# Designing a minibinder against a phage tail protein

The target is a phage tail protein from Pseudomonadota, possibly just one domain of it. The binder is a 77-residue miniprotein.

Target sequence: MSAMLRIQDGTAVEVVEMPSGVAPEALYTPEFRATLVPKGGAEVGYVLDDKGKLIPPPEPEAGPAPVVDVTRAQAKIALHRAGYLDQVKVLVEEEGGEVAIWFAEANMWQRANPHVETLGAALGLSAAQIDDLFRLAAQIQA

Starting binder: SSREEFLRQLRELFEWYRRNPDQIPQREQLPPVRDPREAETPEERGAAYIALFAHLIVDGISLTEAYREVVREILAA

Here is the predicted structure of the unmutated complex.
């Protein structure tokens, strides 16, 4: 009795157990037998590495975290860590009006707020860079 | 004798499939059926009986009926 793994496209997809006392060629085509390797300690789902060894499959990478609204303190600390806070303060002071009130008084900074777009554009930041700043801010305890 | 060996192989496989029906091959995995009377060696003839047995099962014959049919073929030779 021997357990084999059938390999398909570099992945172990099923277990095939060979009955004792019967030649494998009586039951299986050469093409099918060529797909079989000894199971050993491997399992279904294992993948071949560059050296032909079966290893556990890599865990899937998580996608980027969703962008969420952040507190004023989180946002300002993120801007400080990224090196933009002093420049933002100057830009806000020069713009005045509603953006200055928002910058000083808003308890939450929302990604969709038009003032975020205004400041991002003034800093030369892409939408993806702004998203990344919000992701950074969300990690800050504040 | 060769006949006794064929019957032993067949019985062992029959009992194996009875305990492990998930291990019965799929039709696409099976080699072609070959006439056991045309085999050149006892090894080839035994393989032909085993292949015949597996083919009967995948064609829908019960495990027990397939076993008995191949036993009849072995004894008739």
């Amino acid at each position: 009795m021997s357990a084999m793994l059938r390999i398909q496209d570099g992945t172990a997809v099923e277990v095939v157990e060979m009955p004792s006392g019967v030649a494998p060629e009586a039951l299986y085509t050469p093409e099918f037998r060529a797909t079989l390797v000894p199971k050993g300690g491997a399992e279904v789902g294992y993948v071949l590495d560059d050296k032909g060894k079966l290893i556990p499959p890599p865990e899937p990478e998580a996608g980027p975290a969703p962008v969420v609204d952040v507190t004023r303190a989180q946002a300002k600390i993120a801007l400080h860590r990224a090196g933009y806070l002093d420049q933002v303060k100057v830009l806000v002071e020069e713009e005045g009006g509603e953006v200055a009130i928002w910058f000083a008084e808003a308890n939450m900074w929302q990604r969709a707020n038009p003032h975020v777009e205004t400041l991002g554009a003034a800093l030369g930041l892409s939408a993806a860079q702004i998203d990344d700043l919000f992701r950074l801010a969300a990690q800050i305890q504040a | 004798s060769s006949r006794e060996e064929f019957l032993r192989q067949l019985r062992e496989l029959f009992e194996w499939y009875r305990r492990n029906p998930d291990q019965i091959p799929q039709r696409e995995q099976l080699p072609p059926v070959r006439d056991p009377r045309e085999a050149e060696t006892p090894e080839e003839r035994g393989a032909a009986y085993i292949a015949l047995f597996a083919h009967l099962i995948v064609d829908g014959i019960s495990l027990t009926e397939a076993y008995r049919e191949v036993v009849r073929e072995i004894l008739a030779a």

The site lies near the target's N-terminus. It includes strand residues Arg6 and Glu14 to Met18, helical residues Glu25 to Leu27 and Phe32, and loop residues Met1, Pro19, Gly21, Val22, Tyr28 and Thr29. The binder faces it with two helices and the loop between them. All structures and effects here come from comparing computer predictions, and none is measured.

## Methionine in place of Trp16

Trp16, in the binder's first helix, rests against the target's Met1, Glu17 and Pro19. With methionine, the modelled interaction gets much weaker, and no reliable binding position emerges. A flexible chain probably cannot substitute for a flat ring against the proline.

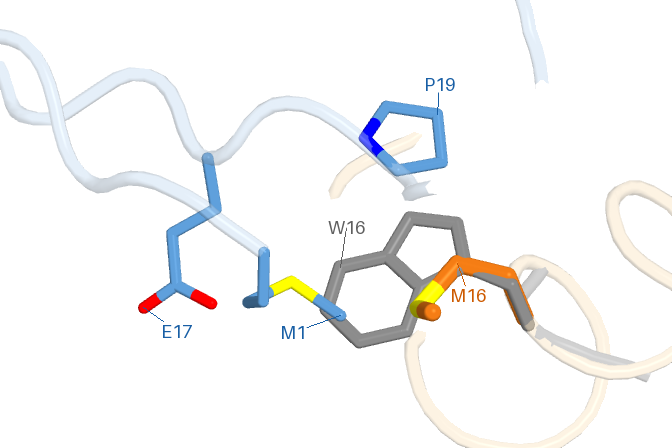
Methionine (new, orange) in place of Trp16 (old, gray), overlaid on the earlier pose, with target Met1, Glu17 and Pro19 in blue. In every panel, a dashed line is a polar contact in that particular model; a bond that most other predictions lack is treated as absent in the text.

## Methionine in place of Gln29

The binder's loop residue Gln29 lies against the target's Tyr28 and Phe32 and forms a backbone-to-backbone hydrogen bond with its Thr29. Methionine here is computed to be unfavorable. All these contacts persist, so they do not explain the result, though losing the polar tip may matter.

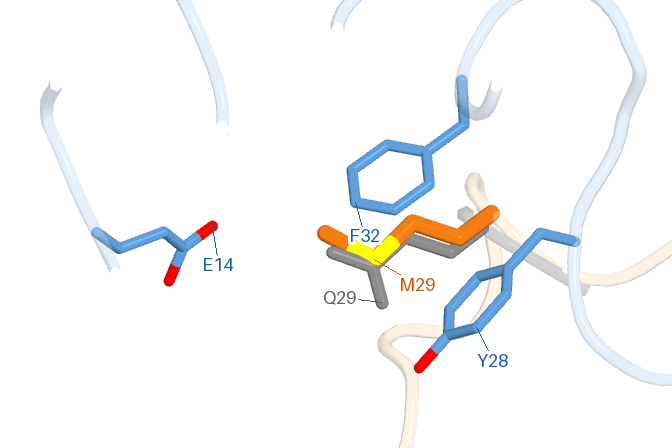
Methionine in place of Gln29, with target Glu14, Tyr28 and Phe32.

## Serine in place of Trp16

Serine replaces the binder ring that covers the target's Met1, Glu17 and Pro19. The replacement is computed to be strongly unfavorable. The binder's placement becomes uncertain, likely because so small a side chain leaves this patch uncovered.

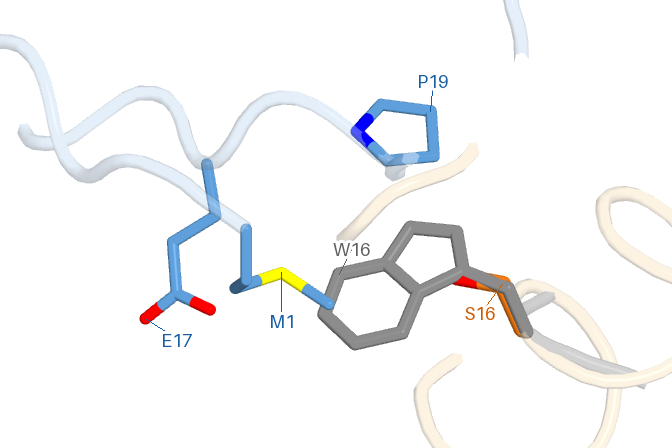
Serine in place of Trp16, overlaid on the earlier pose, with target Met1, Glu17 and Pro19.

## Aspartate in place of Glu12, isoleucine in place of Ala54

The binder's Glu12, in the first helix, grazes the target's Ser20 and Gly21, while Ala54, in the second, grazes its Leu27. With both replaced, the modelled interaction gets weaker. Asp12 has no lasting contact, Ile54 remains marginal, and the binder's Leu13, Pro25 and Leu30 all lose Leu27. That loss may explain the result, but this step cannot separate the two replacements.

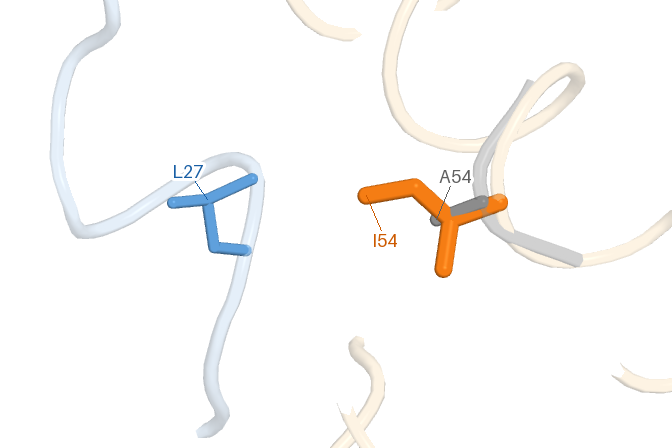
Isoleucine in place of Ala54, with target Leu27.

## Lysine in place of Glu28, leucine in place of Gln29

In the binder's loop, Glu28 only brushes the target's Thr29, while Gln29 bonds to that residue's backbone and meets Tyr28 and Phe32. The pair is computed to be very unfavorable. No dependable pose remains, and either the charge reversal or the nonpolar leucine could be responsible.

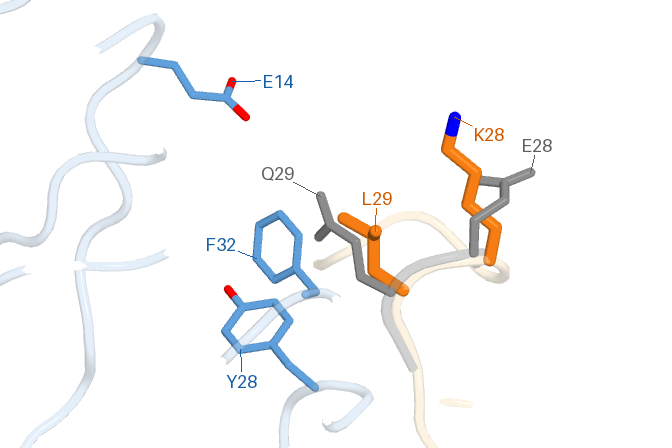
Leucine in place of Gln29 and lysine in place of Glu28, with target Glu14, Tyr28 and Phe32.

## Arginine in place of Gln29

Arginine puts a long, positive side chain where the binder's glutamine meets the target's Tyr28, Thr29 and Phe32. The modelled interaction gets stronger, and this design becomes the running best. Arg29 keeps those contacts and adds a salt bridge to the target's Glu14. The bridge appears to outweigh both the nearby positive charge of target Arg6 and binder Leu13's lost contact with target Leu27.

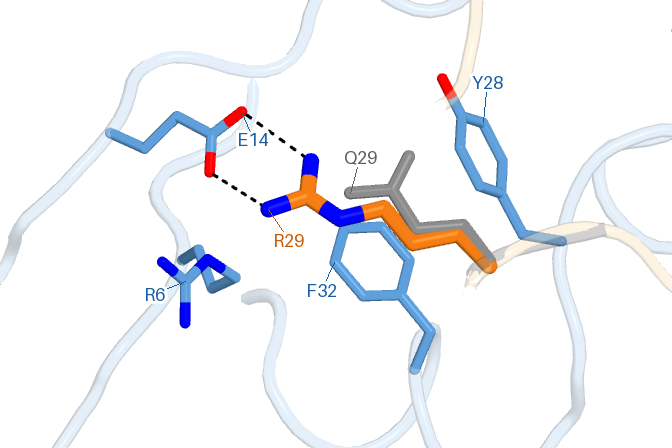
Arginine in place of Gln29, with target Arg6, Glu14, Tyr28 and Phe32.

## Phenylalanine in place of Arg29

The binder's Arg29 pairs with the target's Glu14 and lies along Tyr28 and Phe32. Phenylalanine makes the modelled interaction far weaker. The backbone bond and Phe32 contact survive, and binder Leu13 regains target Leu27, but the salt bridge and Tyr28 contact disappear. Aromatic neighbors alone do not seem to make this a place for a ring.

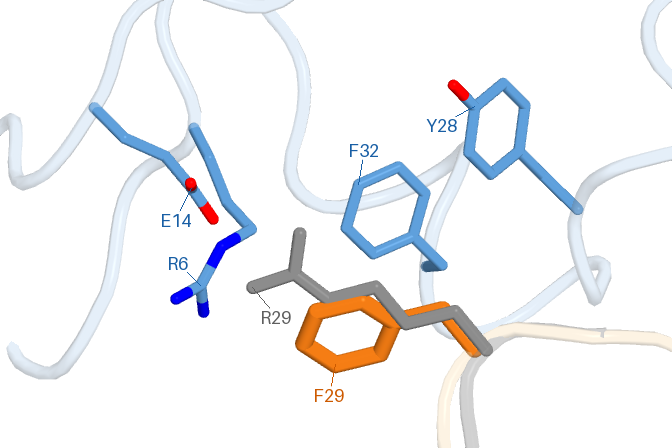
Phenylalanine in place of Arg29, with target Arg6, Glu14, Tyr28 and Phe32.

## Glutamate in place of Ala47

Ala47, in the binder's second helix, touches the target's Ala26. Glutamate is computed to be about neutral, and the running best keeps alanine. Glu47 still touches Ala26 and comes near the target's like-charged Glu25, where exposure to water may soften the repulsion.

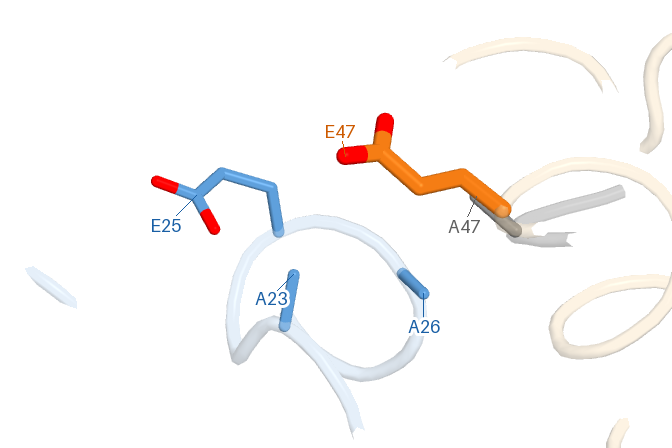
Glutamate in place of Ala47, with target Ala23, Glu25 and Ala26.

## Tryptophan in place of Ile50

From the binder's second helix, Ile50 contacts the target's Val22, Ala26 and Leu27. The modelled interaction gets weaker with tryptophan. Trp50 keeps the first two but loses Leu27, while the binder's Leu30 and Pro31 lose Leu27 and Ala26 respectively. The bulky ring probably crowds a closely fitted hydrophobic cluster.

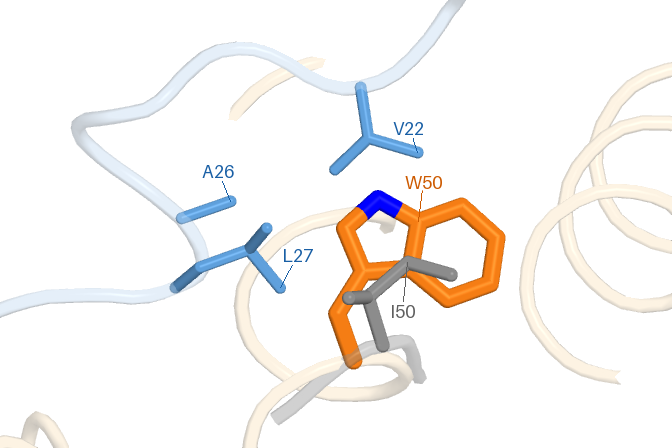
Tryptophan in place of Ile50, with target Val22, Ala26 and Leu27.

## Glutamine in place of Arg29, leucine in place of Val33

The binder's Arg29 bridges to the target's Glu14, whereas Val33, in the same loop, has no regular partner on the target. Together the replacements are computed to be unfavorable. Gln29 keeps the aromatic contacts and backbone bond, and Leu33 gains nothing. The missing salt bridge is the likely cause, since the earlier step compared glutamine and arginine alone.

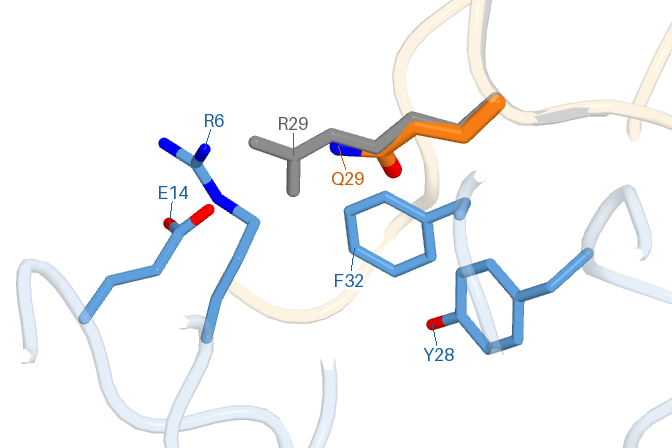
Glutamine in place of Arg29, with target Arg6, Glu14, Tyr28 and Phe32.

## Phenylalanine in place of Trp16

Phenylalanine offers a smaller ring where the binder's tryptophan meets the target's Met1, Glu17 and Pro19. This replacement is computed to be favorable and joins Arg29 in the running best. Phe16 keeps all three contacts, while binder Leu13 regains target Leu27 and binder Gln23 reaches target Val16. Given the methionine and serine results, the patch seems to need an aromatic face, and the compact ring may let neighbors settle closer.

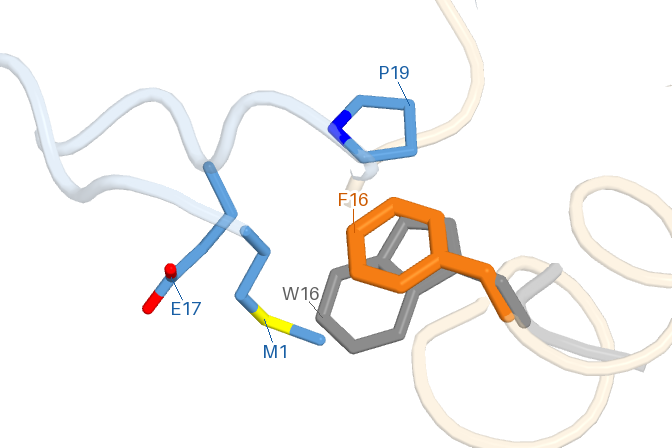
Phenylalanine in place of Trp16, with target Met1, Glu17 and Pro19.

## Aspartate in place of Glu12

The binder's Glu12, which skims the target's Ser20 and Gly21, is now shortened on its own. The modelled interaction is essentially unchanged, so glutamate stays. Asp12 makes no persistent contact, but there was little to lose. This points to Ile54 as the problem in the earlier pair, although the surrounding design has since changed.

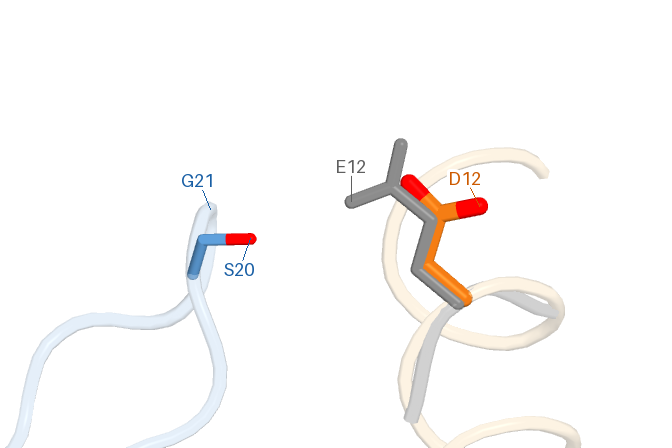
Aspartate in place of Glu12, with target Ser20 and Gly21.

## Tyrosine in place of Gln23

Gln23, in the binder's loop, hydrogen-bonds to the backbone of the target's Val15 and Glu17 and lies against Val16 and Glu17. Tyrosine is computed to be unfavorable. It retains only the packing against Glu17, which binder Phe16 now loses. Glutamine's amide can both donate and accept bonds along a strand edge, an arrangement tyrosine probably cannot reproduce.

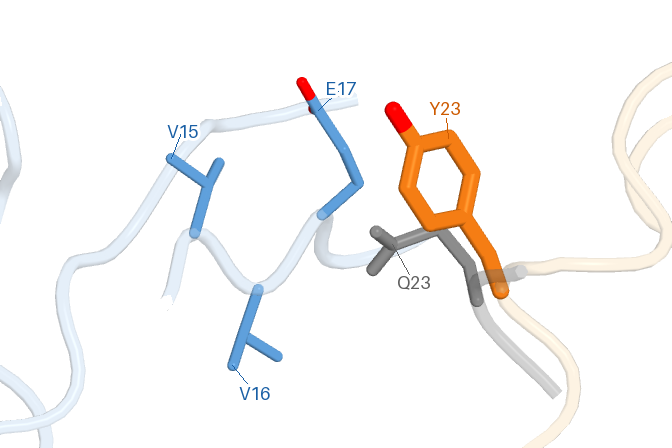
Tyrosine in place of Gln23, with target Val15, Val16 and Glu17.

## Phenylalanine in place of Arg8

Arg8, in the binder's first helix, makes only glancing contact with the target's Gly21. Phenylalanine leaves the modelled interaction about the same and is not kept. The ring finds no stable partner, suggesting that this position lies outside the working interface.

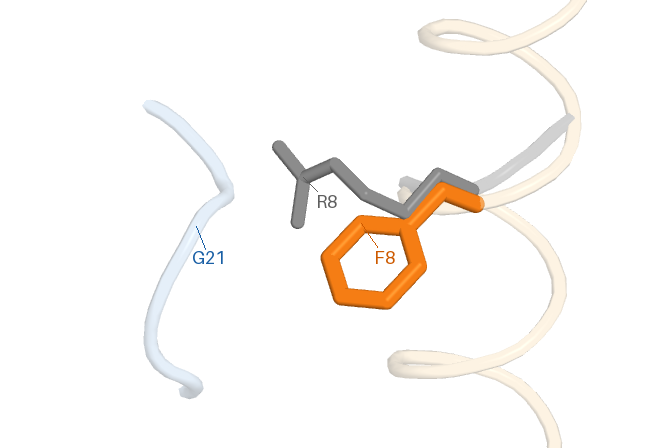
Phenylalanine in place of Arg8, with target Gly21.

## Glutamate in place of Arg29

This step reverses the charge of binder Arg29, which sits near the target's Arg6 and pairs with its Glu14. The modelled interaction gets much weaker. The binder no longer has a well-defined placement. Repulsion from Glu14 plausibly replaces the salt bridge, and Arg6 does not appear to compensate.

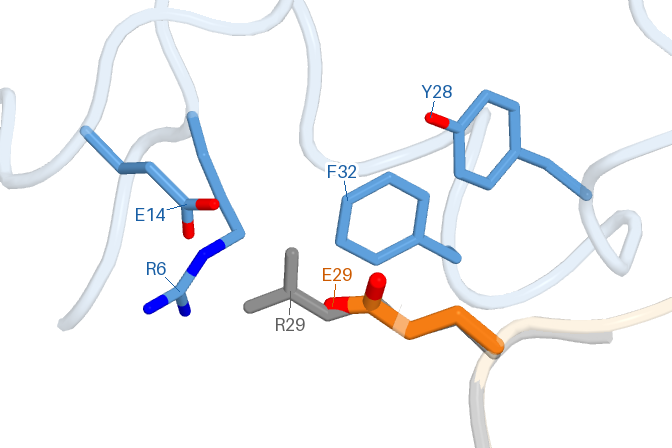
Glutamate in place of Arg29, overlaid on the earlier pose, with target Arg6, Glu14, Tyr28 and Phe32.

## Tryptophan in place of Tyr17, asparagine in place of Ala51

The binder's Tyr17, in the first helix, and Ala51, in the second, only just reach the target's Leu27 and Ala26 respectively. The pair is computed to be favorable, and both enter the running best. Trp17 now presses against Leu27, and Asn51 hydrogen-bonds to the backbone of Ala26. Binder Glu12 and Pro25 gain target Pro19 and Leu27, while binder Leu13 and Ile50 lose target Leu27 and Val22. The larger ring, the new bond or both could account for the gain.

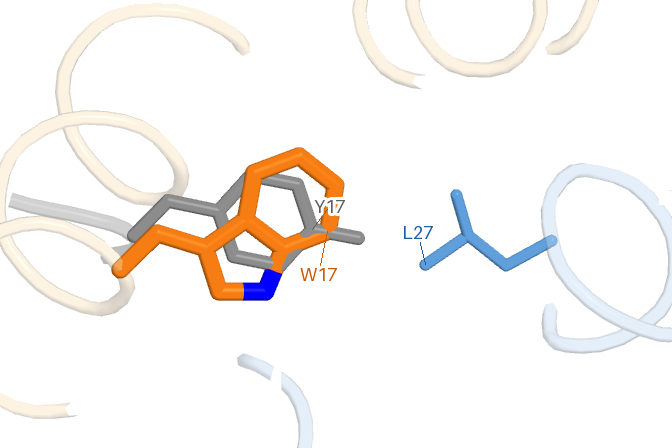
Tryptophan in place of Tyr17, with target Leu27.

## Valine in place of Pro25

Pro25, in the binder's loop, nestles against the target's Leu27 and Tyr28. With valine, the modelled interaction gets weaker. Val25 keeps only Tyr28, and contacts shift widely: binder Gln23 loses target Val16 and binder Arg29 loses target Tyr28, though other contacts appear. Proline's rigidity may hold the loop in a shape that suits the site.

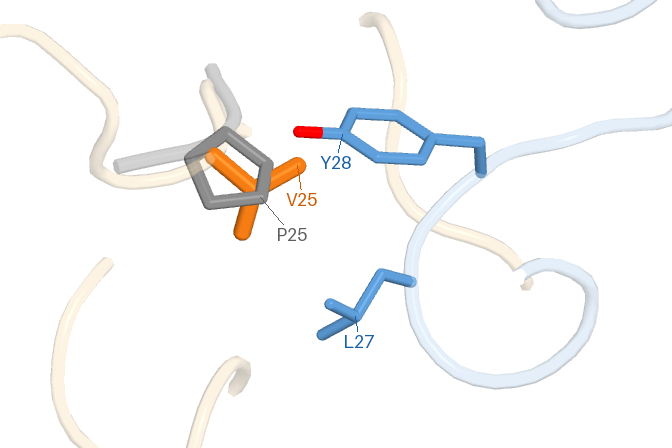
Valine in place of Pro25, with target Leu27 and Tyr28.

## Tyrosine in place of Glu12

In the running best, the binder's Glu12 rests against the target's Pro19. Tyrosine here is computed to be unfavorable. Yet Tyr12 keeps Pro19, touches target Ser20 and hydrogen-bonds to its backbone, and binder Ile50 regains target Val22. The contacts do not explain the result, a reminder that adding contacts need not improve a design.

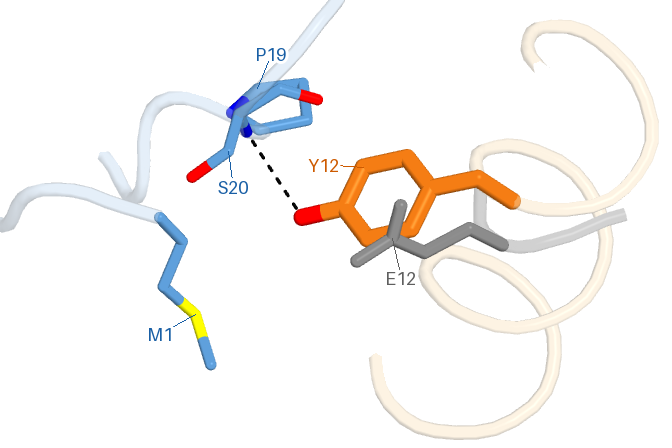
Tyrosine in place of Glu12, with target Met1, Pro19 and Ser20.

## The final design and what the target wants

The overall best carries Phe16, Trp17, Arg29 and Asn51. Its modelled interaction is far stronger than that of the starting binder, and its interface is predicted with confidence.

Final binder: SSREEFLRQLRELFEFWRRNPDQIPQRERLPPVRDPREAETPEERGAAYINLFAHLIVDGISLTEAYREVVREILAA

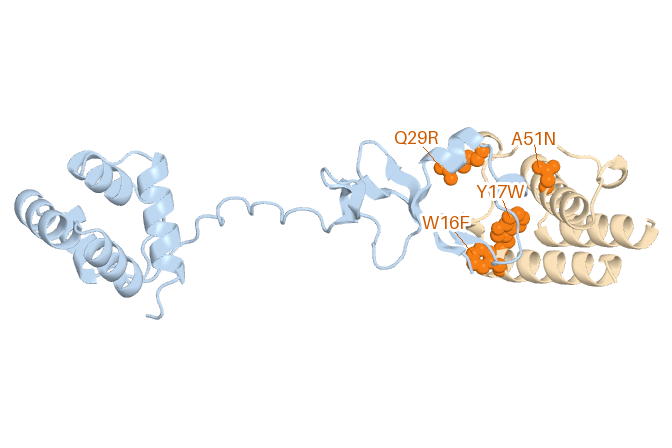
The final complex, with the target pale blue, the binder pale orange and the changed side chains as orange spheres.

The predictions favor an aromatic ring at binder position 16, preferably phenylalanine, over the target's Met1, Glu17 and Pro19. At binder position 29 they favor arginine, which reaches the target's Glu14 while lying along Tyr28 and Phe32. Binder Gln23 supplies an amide for the backbone of the target's strand.

Around the target's Ala26 and Leu27, the predictions favor close hydrophobic packing from binder Pro25, Leu30, Pro31 and Ile50, joined by Trp17 and the hydrogen-bonding Asn51, which were tested only together. Binder positions 8 and 47 tolerate the replacements tried, without benefit.

The predictions argue against nonaromatic side chains at binder position 16, nonpolar or acidic ones at 29, and valine at 25. They also disfavor large rings at 12, 23 and 50 and, less certainly, added bulk at 54.